Minibinder variants against Bacillus subtilis YdeB

The target is YdeB, a putative transcription factor from Bacillus subtilis. The sequence used here may cover only one domain of the protein.

Target sequence: MFQIGDNIVYPMHGAGIIEAIEEKEFLEEKQQYYVIRMSISNMTVMIPTSKILSSNIRPVTDILALKHIMHIFQHGESDRLLPWKQRYKINTDKIKTGEIQEGAEVVRDLMRMKKEKALNASEKKMLDNAYEFLISELEVIKGITEKQIKSFG

The site centres on an exposed β-strand edge, flanked by hydrophobic side chains and several polar loops. The binder is a 65-residue miniprotein with four strands and a helix.

Starting binder sequence: ENLDGLEIIIPVAANDRLTVDIELDASGELVEFIFSDSSKPGERTLIAMPKPTARRLVKRLRELQ

The predicted pose of the binder on its target:
């Protein structure tokens, strides 16, 4: 269960904060909802508290786990020479997981490609989205430094 | 209706409208209704509901024709 003030990640939407817990009636059914303010999109999200576990919503990553993710980002192997469509599907699936490591790998690989050649329109959009999601989570990790955030750029 | 969801435009005032985009969440367990109000640019509301609840909504809409 999350508390008001908790920072969370909603896969495909980025980091947000639990703003309230409210009871609502919809189609003659009363339920409690988390009211979540998303940091990226100026969006308010309402999700039933009873469905939070099945939603893949998770707490933001802690500072201890971040060191491993930084290592993977900086030193992990990027690619095998896969065809464009296979790489795009793999990256799409990684982003859908909502896991910070998976998103960091997508950002890493697309940034490395960008240094060598222009990305196509779909890859540019994917990089922008994945980077925005990643940064939104990093910015709310307790104990993170500006230097650590910049190491993903 | 597009490949990423259904867009519905609802006039709420003479020059205002409400747009609803309908998608599944990443888990495939929830239906996401994403509302945009033309009078409040950049502000959006996402309401997530379980698939059975979304089915009841569809049933209610059919009754209205």

At the start, the binder's fourth strand pairs with the target: binder Arg44, Leu46 and Ala48 make backbone hydrogen bonds along target Asn42, Thr44 and Met46. From the third strand, binder Glu32 hydrogen bonds to target Tyr10 and His13, while the binder's helix lies against target Phe26 and Leu27. All structures and binding effects described here are inferred by computation, and none is measured.

1. The first variant combines E32S and L46V, and predicted binding is much weaker. In the starting design, binder Glu32 reaches target Tyr10 and His13, and binder Leu46 nestles among those same rings and target Met43 and Val45. Both mutations shorten side chains that serve one patch, so they may leave it without its polar partner and poorly filled. The variant cannot be placed reliably on the target, and the separate effects of the mutations are unknown. Neither is kept.

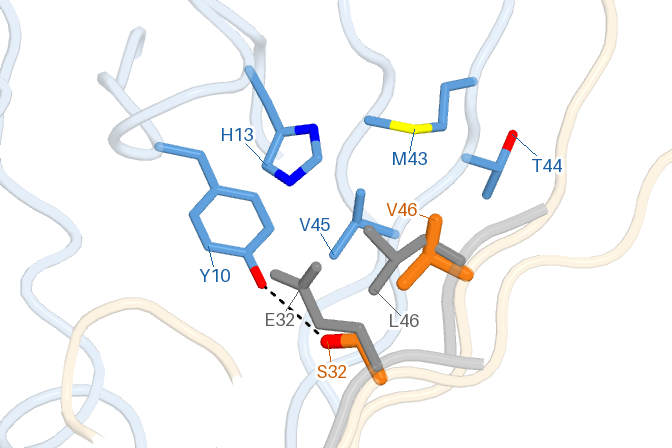
L46V and E32S near target Tyr10, His13, Met43 and Val45, with old side chains in gray, new ones in orange and target residues in blue. Here and below, any dashes link polar atoms that lie close in one sampled model; the discussion ignores those that don't recur across predictions.

2. With T45L and A48I, predicted binding is essentially unchanged. Binder Thr45 only grazes the target, whereas Leu45 rests on target Thr44 and Met46. Binder Ile48 keeps the alanine's backbone hydrogen bond and its contact with target Ile47, and adds packing on target Tyr10 and Met46. Elsewhere, binder Asp4 engages target Phe26 and Leu27, while binder Leu30 leaves target Lys51. The added contacts bring no clear benefit, and the starting design stays.

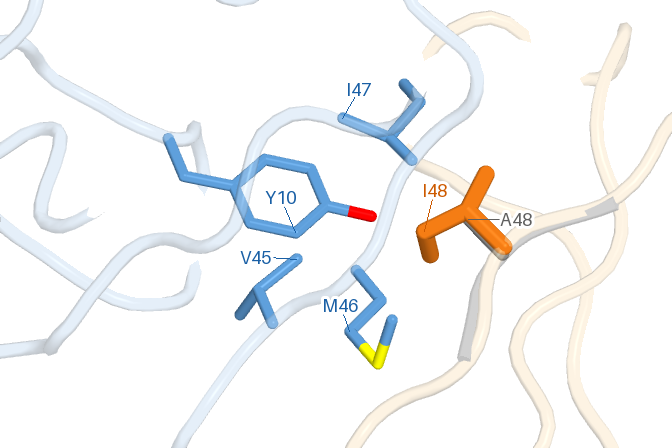
A48I beside target Tyr10, Val45, Met46 and Ile47.

3. L46W on its own makes predicted binding much weaker. Binder Leu46 sits in the middle of the paired strand, enclosed by target Tyr10, His13, Met43 and Val45. No dependable complex emerges with tryptophan there. A reasonable inference is that the indole is too large for this hollow and keeps the backbones from pairing. Leucine is retained.

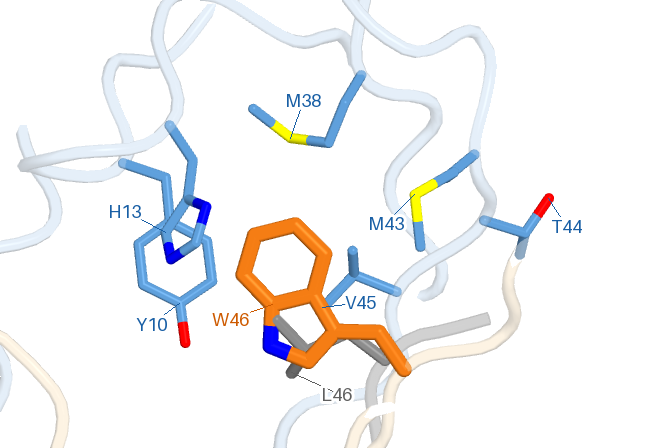
L46W among target Tyr10, His13, Met38, Met43 and Val45.

4. For the combination of T45W, L46W and R56K, predicted binding is again much weaker. Beyond enlarging neighbouring strand residues, it replaces the helix arginine that lies on target Leu27 and forms a salt bridge with target Glu29. The modelled placement is too uncertain to give new contacts. L46W alone could account for the loss, so little is learned about the other mutations. All are dropped.

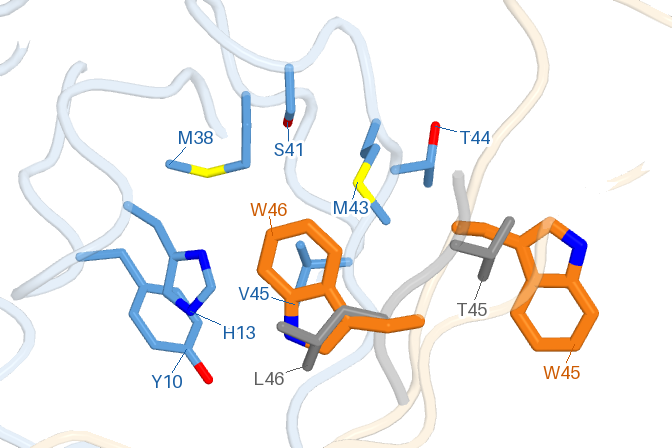
L46W and T45W with target Tyr10, His13, Met43, Thr44 and Val45.

5. E23Q, in the binder's second strand, gives stronger predicted binding. Glu23 has no lasting contact with the target, and Gln23 just brushes target His13. Removing a negative charge near the histidine that binder Glu32 already engages may suit the local electrostatics, although so light a contact does not establish the cause. This variant becomes the best design so far.

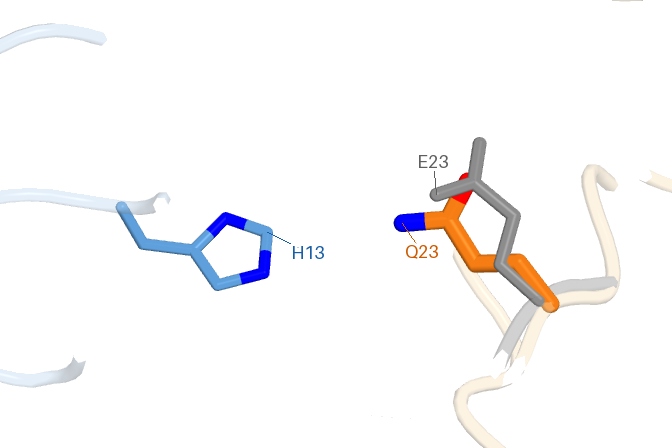
E23Q next to target His13.

6. When G42N, A48M and M49I are added, predicted binding is weaker. Binder position 42 stays at the fringe of target Ser41 and Asn42, and position 49 stays on target Phe26. Binder Met48 extends to target Tyr10. Some contacts form nearby, but binder Glu32 loses its hydrogen bond to target His13, and binder Ser27 and Leu30 release target Ser54 and Ser55, respectively. The longer side chain at 48 may nudge the binder off these anchors, though this variant does not isolate it. The mutations are discarded.

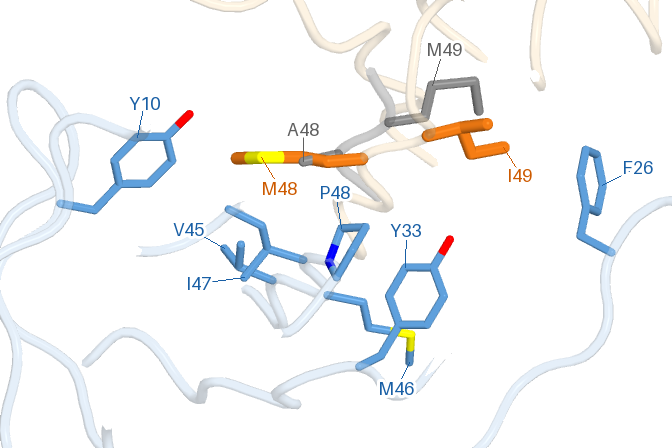
A48M and M49I with target Tyr10, Phe26, Met46 and Ile47.

7. R44L leaves predicted binding about the same. Like the arginine, binder Leu44 lies against target Met43 and pairs through its backbone with target Thr44, and it also bonds to the backbone of target Asn42. New contacts from binder Glu1 and Ala26 bring no net gain. The positive charge at 44 appears dispensable, perhaps because the backbone and the aliphatic part of the side chain do most of the work. Arg44 stays.

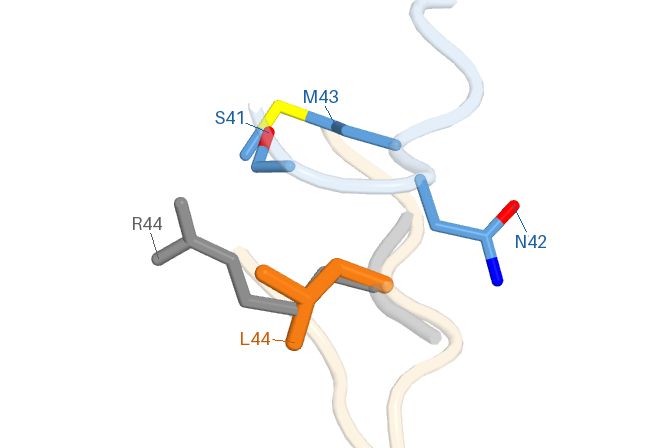
R44L alongside target Ser41, Asn42 and Met43.

8. At the same position, R44F weakens predicted binding. Binder Phe44 still touches target Met43 and pairs with target Asn42 and Thr44, so the local contacts do not explain the difference from leucine. Farther along, binder Leu30 and Ala48 both lose contact with target Ile47. The rigid ring may shift the seating of the sheet in a way that arginine and leucine do not. It is not carried forward.

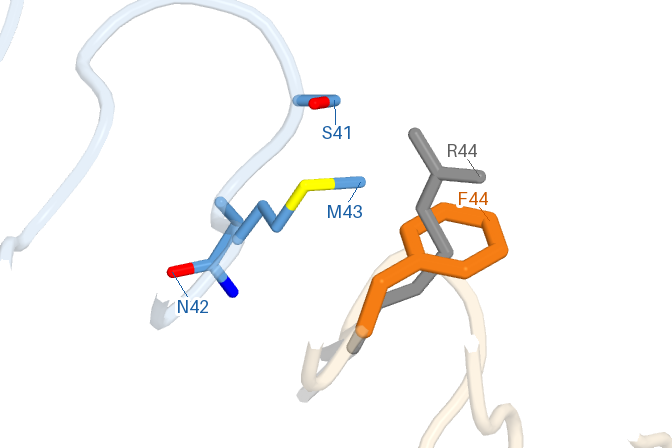
R44F alongside target Ser41, Asn42 and Met43.

9. The single mutation A48L also gives weaker predicted binding. Binder Leu48 preserves the backbone bond to target Met46 and the contact with target Ile47, and it reaches target Tyr10. However, binder Ser27 loses its hydrogen bond to the backbone of target Ser54, and binder Leu30 comes off target Ile47. As with methionine, extra bulk here seems to displace the neighbouring binder loop. Alanine is kept.

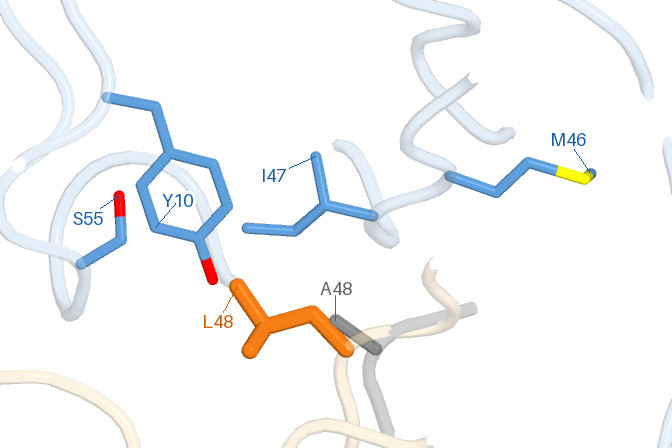
A48L near target Tyr10, Met46, Ile47 and Ser55.

10. With A48F, predicted binding is much weaker. The alanine's methyl group fits against target Ile47 right beside the paired backbones, and the phenylalanine variant yields no trustworthy bound arrangement. The series suggests limited room: isoleucine is tolerated in the company of T45L, the leucine and methionine variants fare worse, and the aromatic ring fares worst. The best design so far is unchanged.

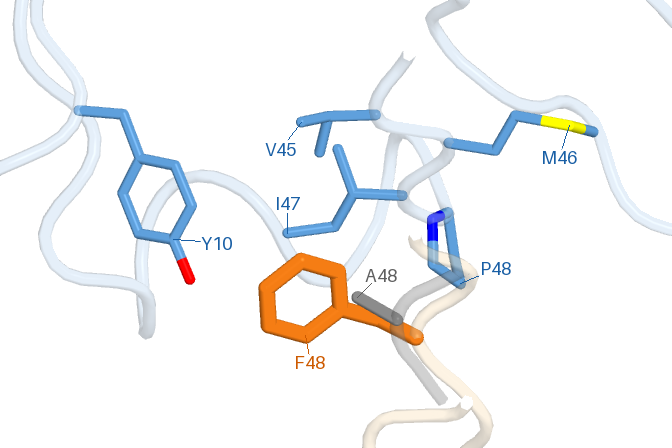
A48F with target Tyr10, Val45, Met46, Ile47 and Pro48.

11. Pairing E32N with T45S makes predicted binding much weaker. Binder Asn32 still hydrogen bonds to target Tyr10 but no longer to His13, while binder Ser45 remains as peripheral as the threonine. Binder Leu46 loses target Tyr10 and binder Met49 loses target Phe26, despite new packing by binder Ile47 and Pro50. Position 32 is the likelier cause, since asparagine lacks both the reach and the charge of glutamate, but it is not tested alone. Both mutations are dropped.

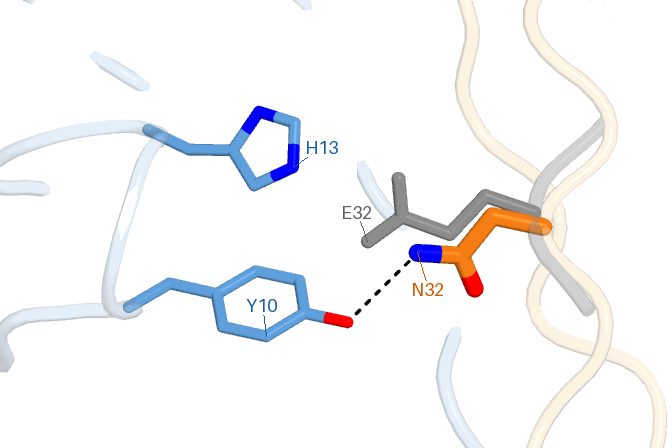
E32N facing target Tyr10 and His13.

12. The variant with I9V, R44P and L46I has weaker predicted binding, and it docks differently. Binder position 9 remains away from the interface. Binder Pro44 now meets target Phe26 and Tyr33 in place of Met43 and Thr44, and binder Ile46 leaves the leucine's hollow to lie on target Phe26 and Met46. Proline has no backbone NH to donate, which could disrupt the original strand pairing, and the branching of isoleucine may contribute. None of this is kept.

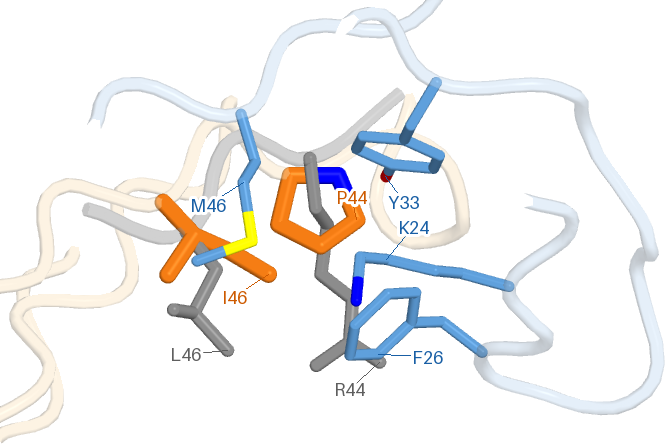
L46I and R44P near target Lys24, Phe26, Tyr33 and Met46, with the old binder laid onto the new pose.

13. E43P and I47F together strengthen predicted binding. Both original residues make only glancing contact. Binder Pro43 now rests on target Asn42, and binder Phe47 spreads across target Phe26, Tyr33 and Met46, with binder Thr45 also reaching that methionine. An aromatic ring plausibly suits this hydrophobic patch, and proline may steady the loop leading into the paired strand. The credit cannot be divided, and both join E23Q in the best design so far.

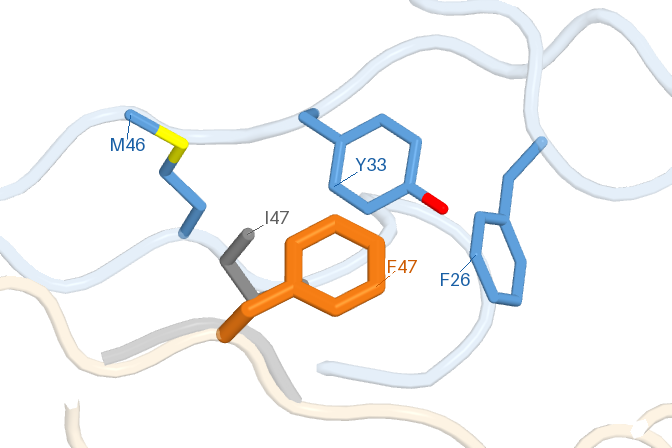
I47F against target Phe26, Tyr33 and Met46.

14. After P52E, near the start of the binder's helix, predicted binding is slightly stronger. Pro52 makes no consistent contact, whereas Glu52 forms a salt bridge with target Lys51. Binder Thr45 meanwhile slips off target Met46. A small gain is consistent with a charge pair at the rim, where water competes for both partners. The mutation is carried forward.

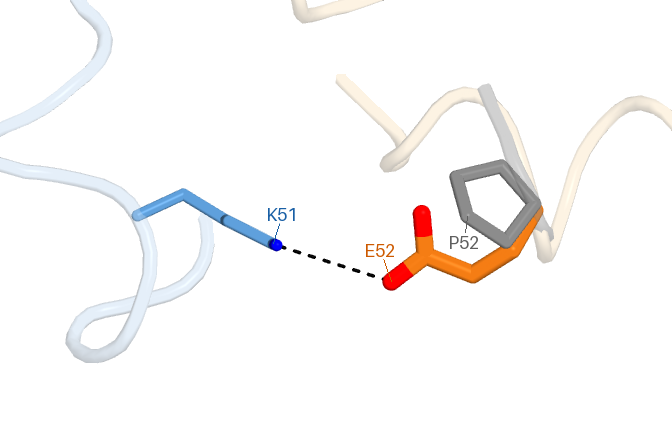
P52E and target Lys51.

15. K40R makes no appreciable difference to predicted binding. Neither lysine nor arginine in this binder loop holds a contact with the target, and the charge is conserved. Contacts shift elsewhere, with gains at binder Glu1 and Thr45 and losses at binder Ser27, Leu30 and Phe47. Such shifts evidently need not change the outcome, which is a reason to read any single lost contact cautiously. Lys40 stays.

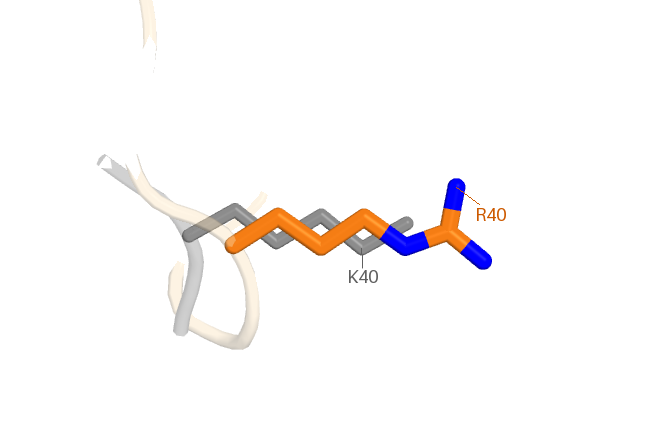
K40R, with no target residue close enough to be drawn.

16. With A26D, predicted binding is weaker. Binder Ala26 sits lightly by target Pro11, Met12 and Lys96. Asp26 presses on target Pro11 and Asn56 and hydrogen bonds to the latter, but its neighbour Ser27 loses the bond to target Ser54. Binder Glu32 and Arg44 also lose packing on target His13 and Met43, respectively. The new bond may not repay the cost of partly burying a carboxylate and moving the loop. Alanine remains.

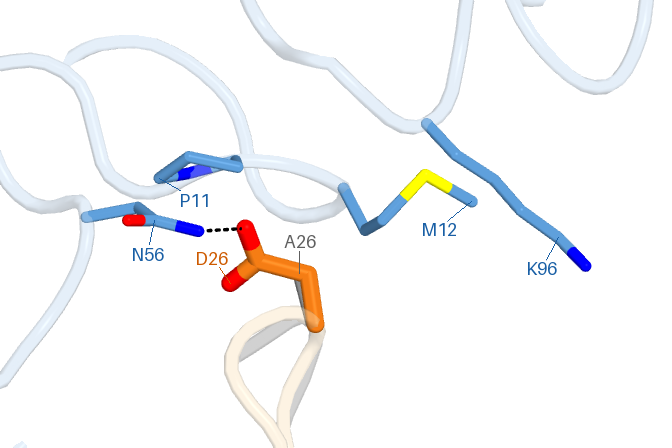
A26D among target Pro11, Met12, Asn56 and Lys96.

17. Combining E7R, P50S and E63A makes predicted binding much stronger. Binder positions 7 and 63 have no stable target contact before or after, and Ser50 only skims target Lys51, where Pro50 lay against target Pro48 and Lys51. Binder Ala26, Leu30 and Phe47 settle onto target Pro11, Ser54 and Met46, respectively. Binder Phe47 and Thr53 leave target Phe26, and the salt bridge from binder Glu52 disappears. These contacts do not explain so large a gain. A less negative binder or a more adaptable turn before the helix might contribute, but no mutation is isolated. All three enter the best design so far.

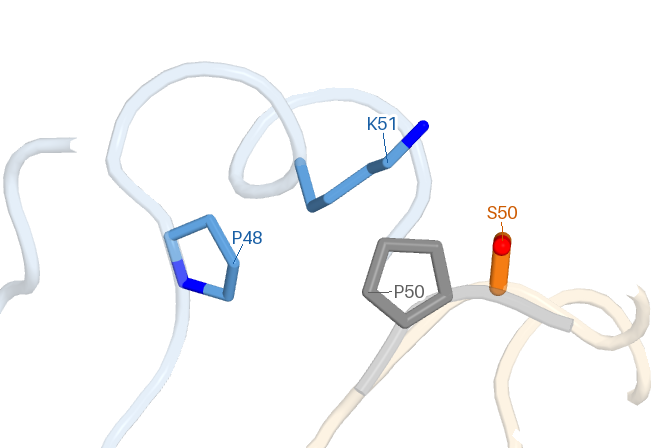
P50S beside target Pro48 and Lys51.

18. I34W, in the binder's third strand, gives much weaker predicted binding. Ile34 scarcely reaches target Met43, while Trp34 lies on both that residue and target His13. Although other contacts appear, binder Ser27 and Leu30 lose target Ser54, and binder Pro43 loses target Asn42. The large ring may act as a wedge that disturbs both ends of the interface. The mutation is not kept.

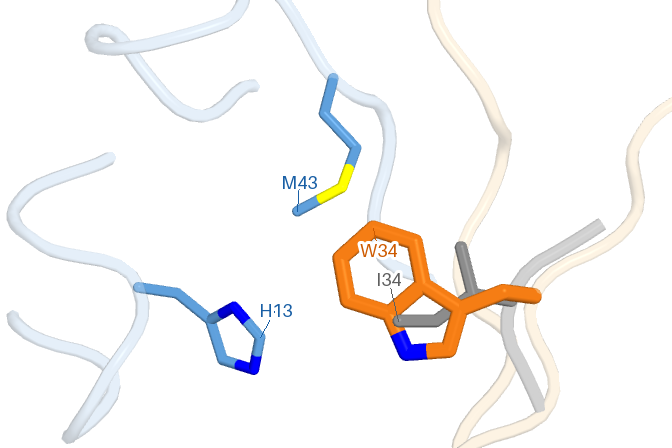
I34W next to target His13 and Met43.

The best design overall is variant 17, which carries E7R, E23Q, E43P, I47F, P50S, P52E and E63A. Its predicted binding is much stronger than that of the starting design, and its interface is modelled with confidence.

Final binder sequence: ENLDGLRIIIPVAANDRLTVDIQLDASGELVEFIFSDSSKPGPRTLFAMSKETARRLVKRLRALQ

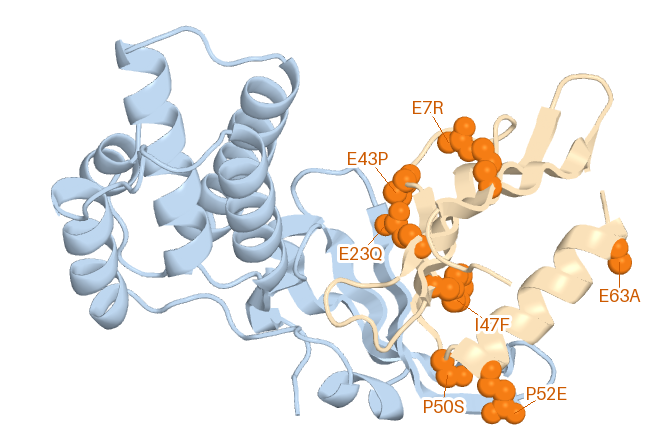
The whole final complex, with the target in pale blue, the binder in pale orange and the side chains that differ from the start as orange spheres.

For this target, the predictions favor a binder strand whose positions 44, 46 and 48 pair with the backbone of target Asn42, Thr44 and Met46. Along that binder strand, they favor arginine or leucine at 44 against target Met43, leucine at 46 in the hollow by target Tyr10 and His13, and a small residue such as alanine at 48. Glutamate at binder position 32 supplies hydrogen bonds to the same tyrosine and histidine, and neutral glutamine is preferred to glutamate at 23. Binder Pro43 and Phe47 are favored as a pair, as are Arg7, Ser50 and Ala63 as a group.

Around this core, the favored design keeps binder Ala26 on target Pro11 and Lys96, and binder Ser27 and Leu30 by target Ser54. Binder Met49 and Leu57 give target Phe26 a hydrophobic cover, while binder Arg56 and Arg60 lie on target Leu27, with Arg60 also forming a salt bridge to target Glu28. The predictions argue against tryptophan at binder positions 34 and 46, phenylalanine at 44, leucine or phenylalanine at 48, and aspartate at 26. With less certainty, they also disfavor shortening Glu32 or placing proline within the paired strand. Added side-chain contact often fails to improve predicted binding when it comes at the expense of the existing fit.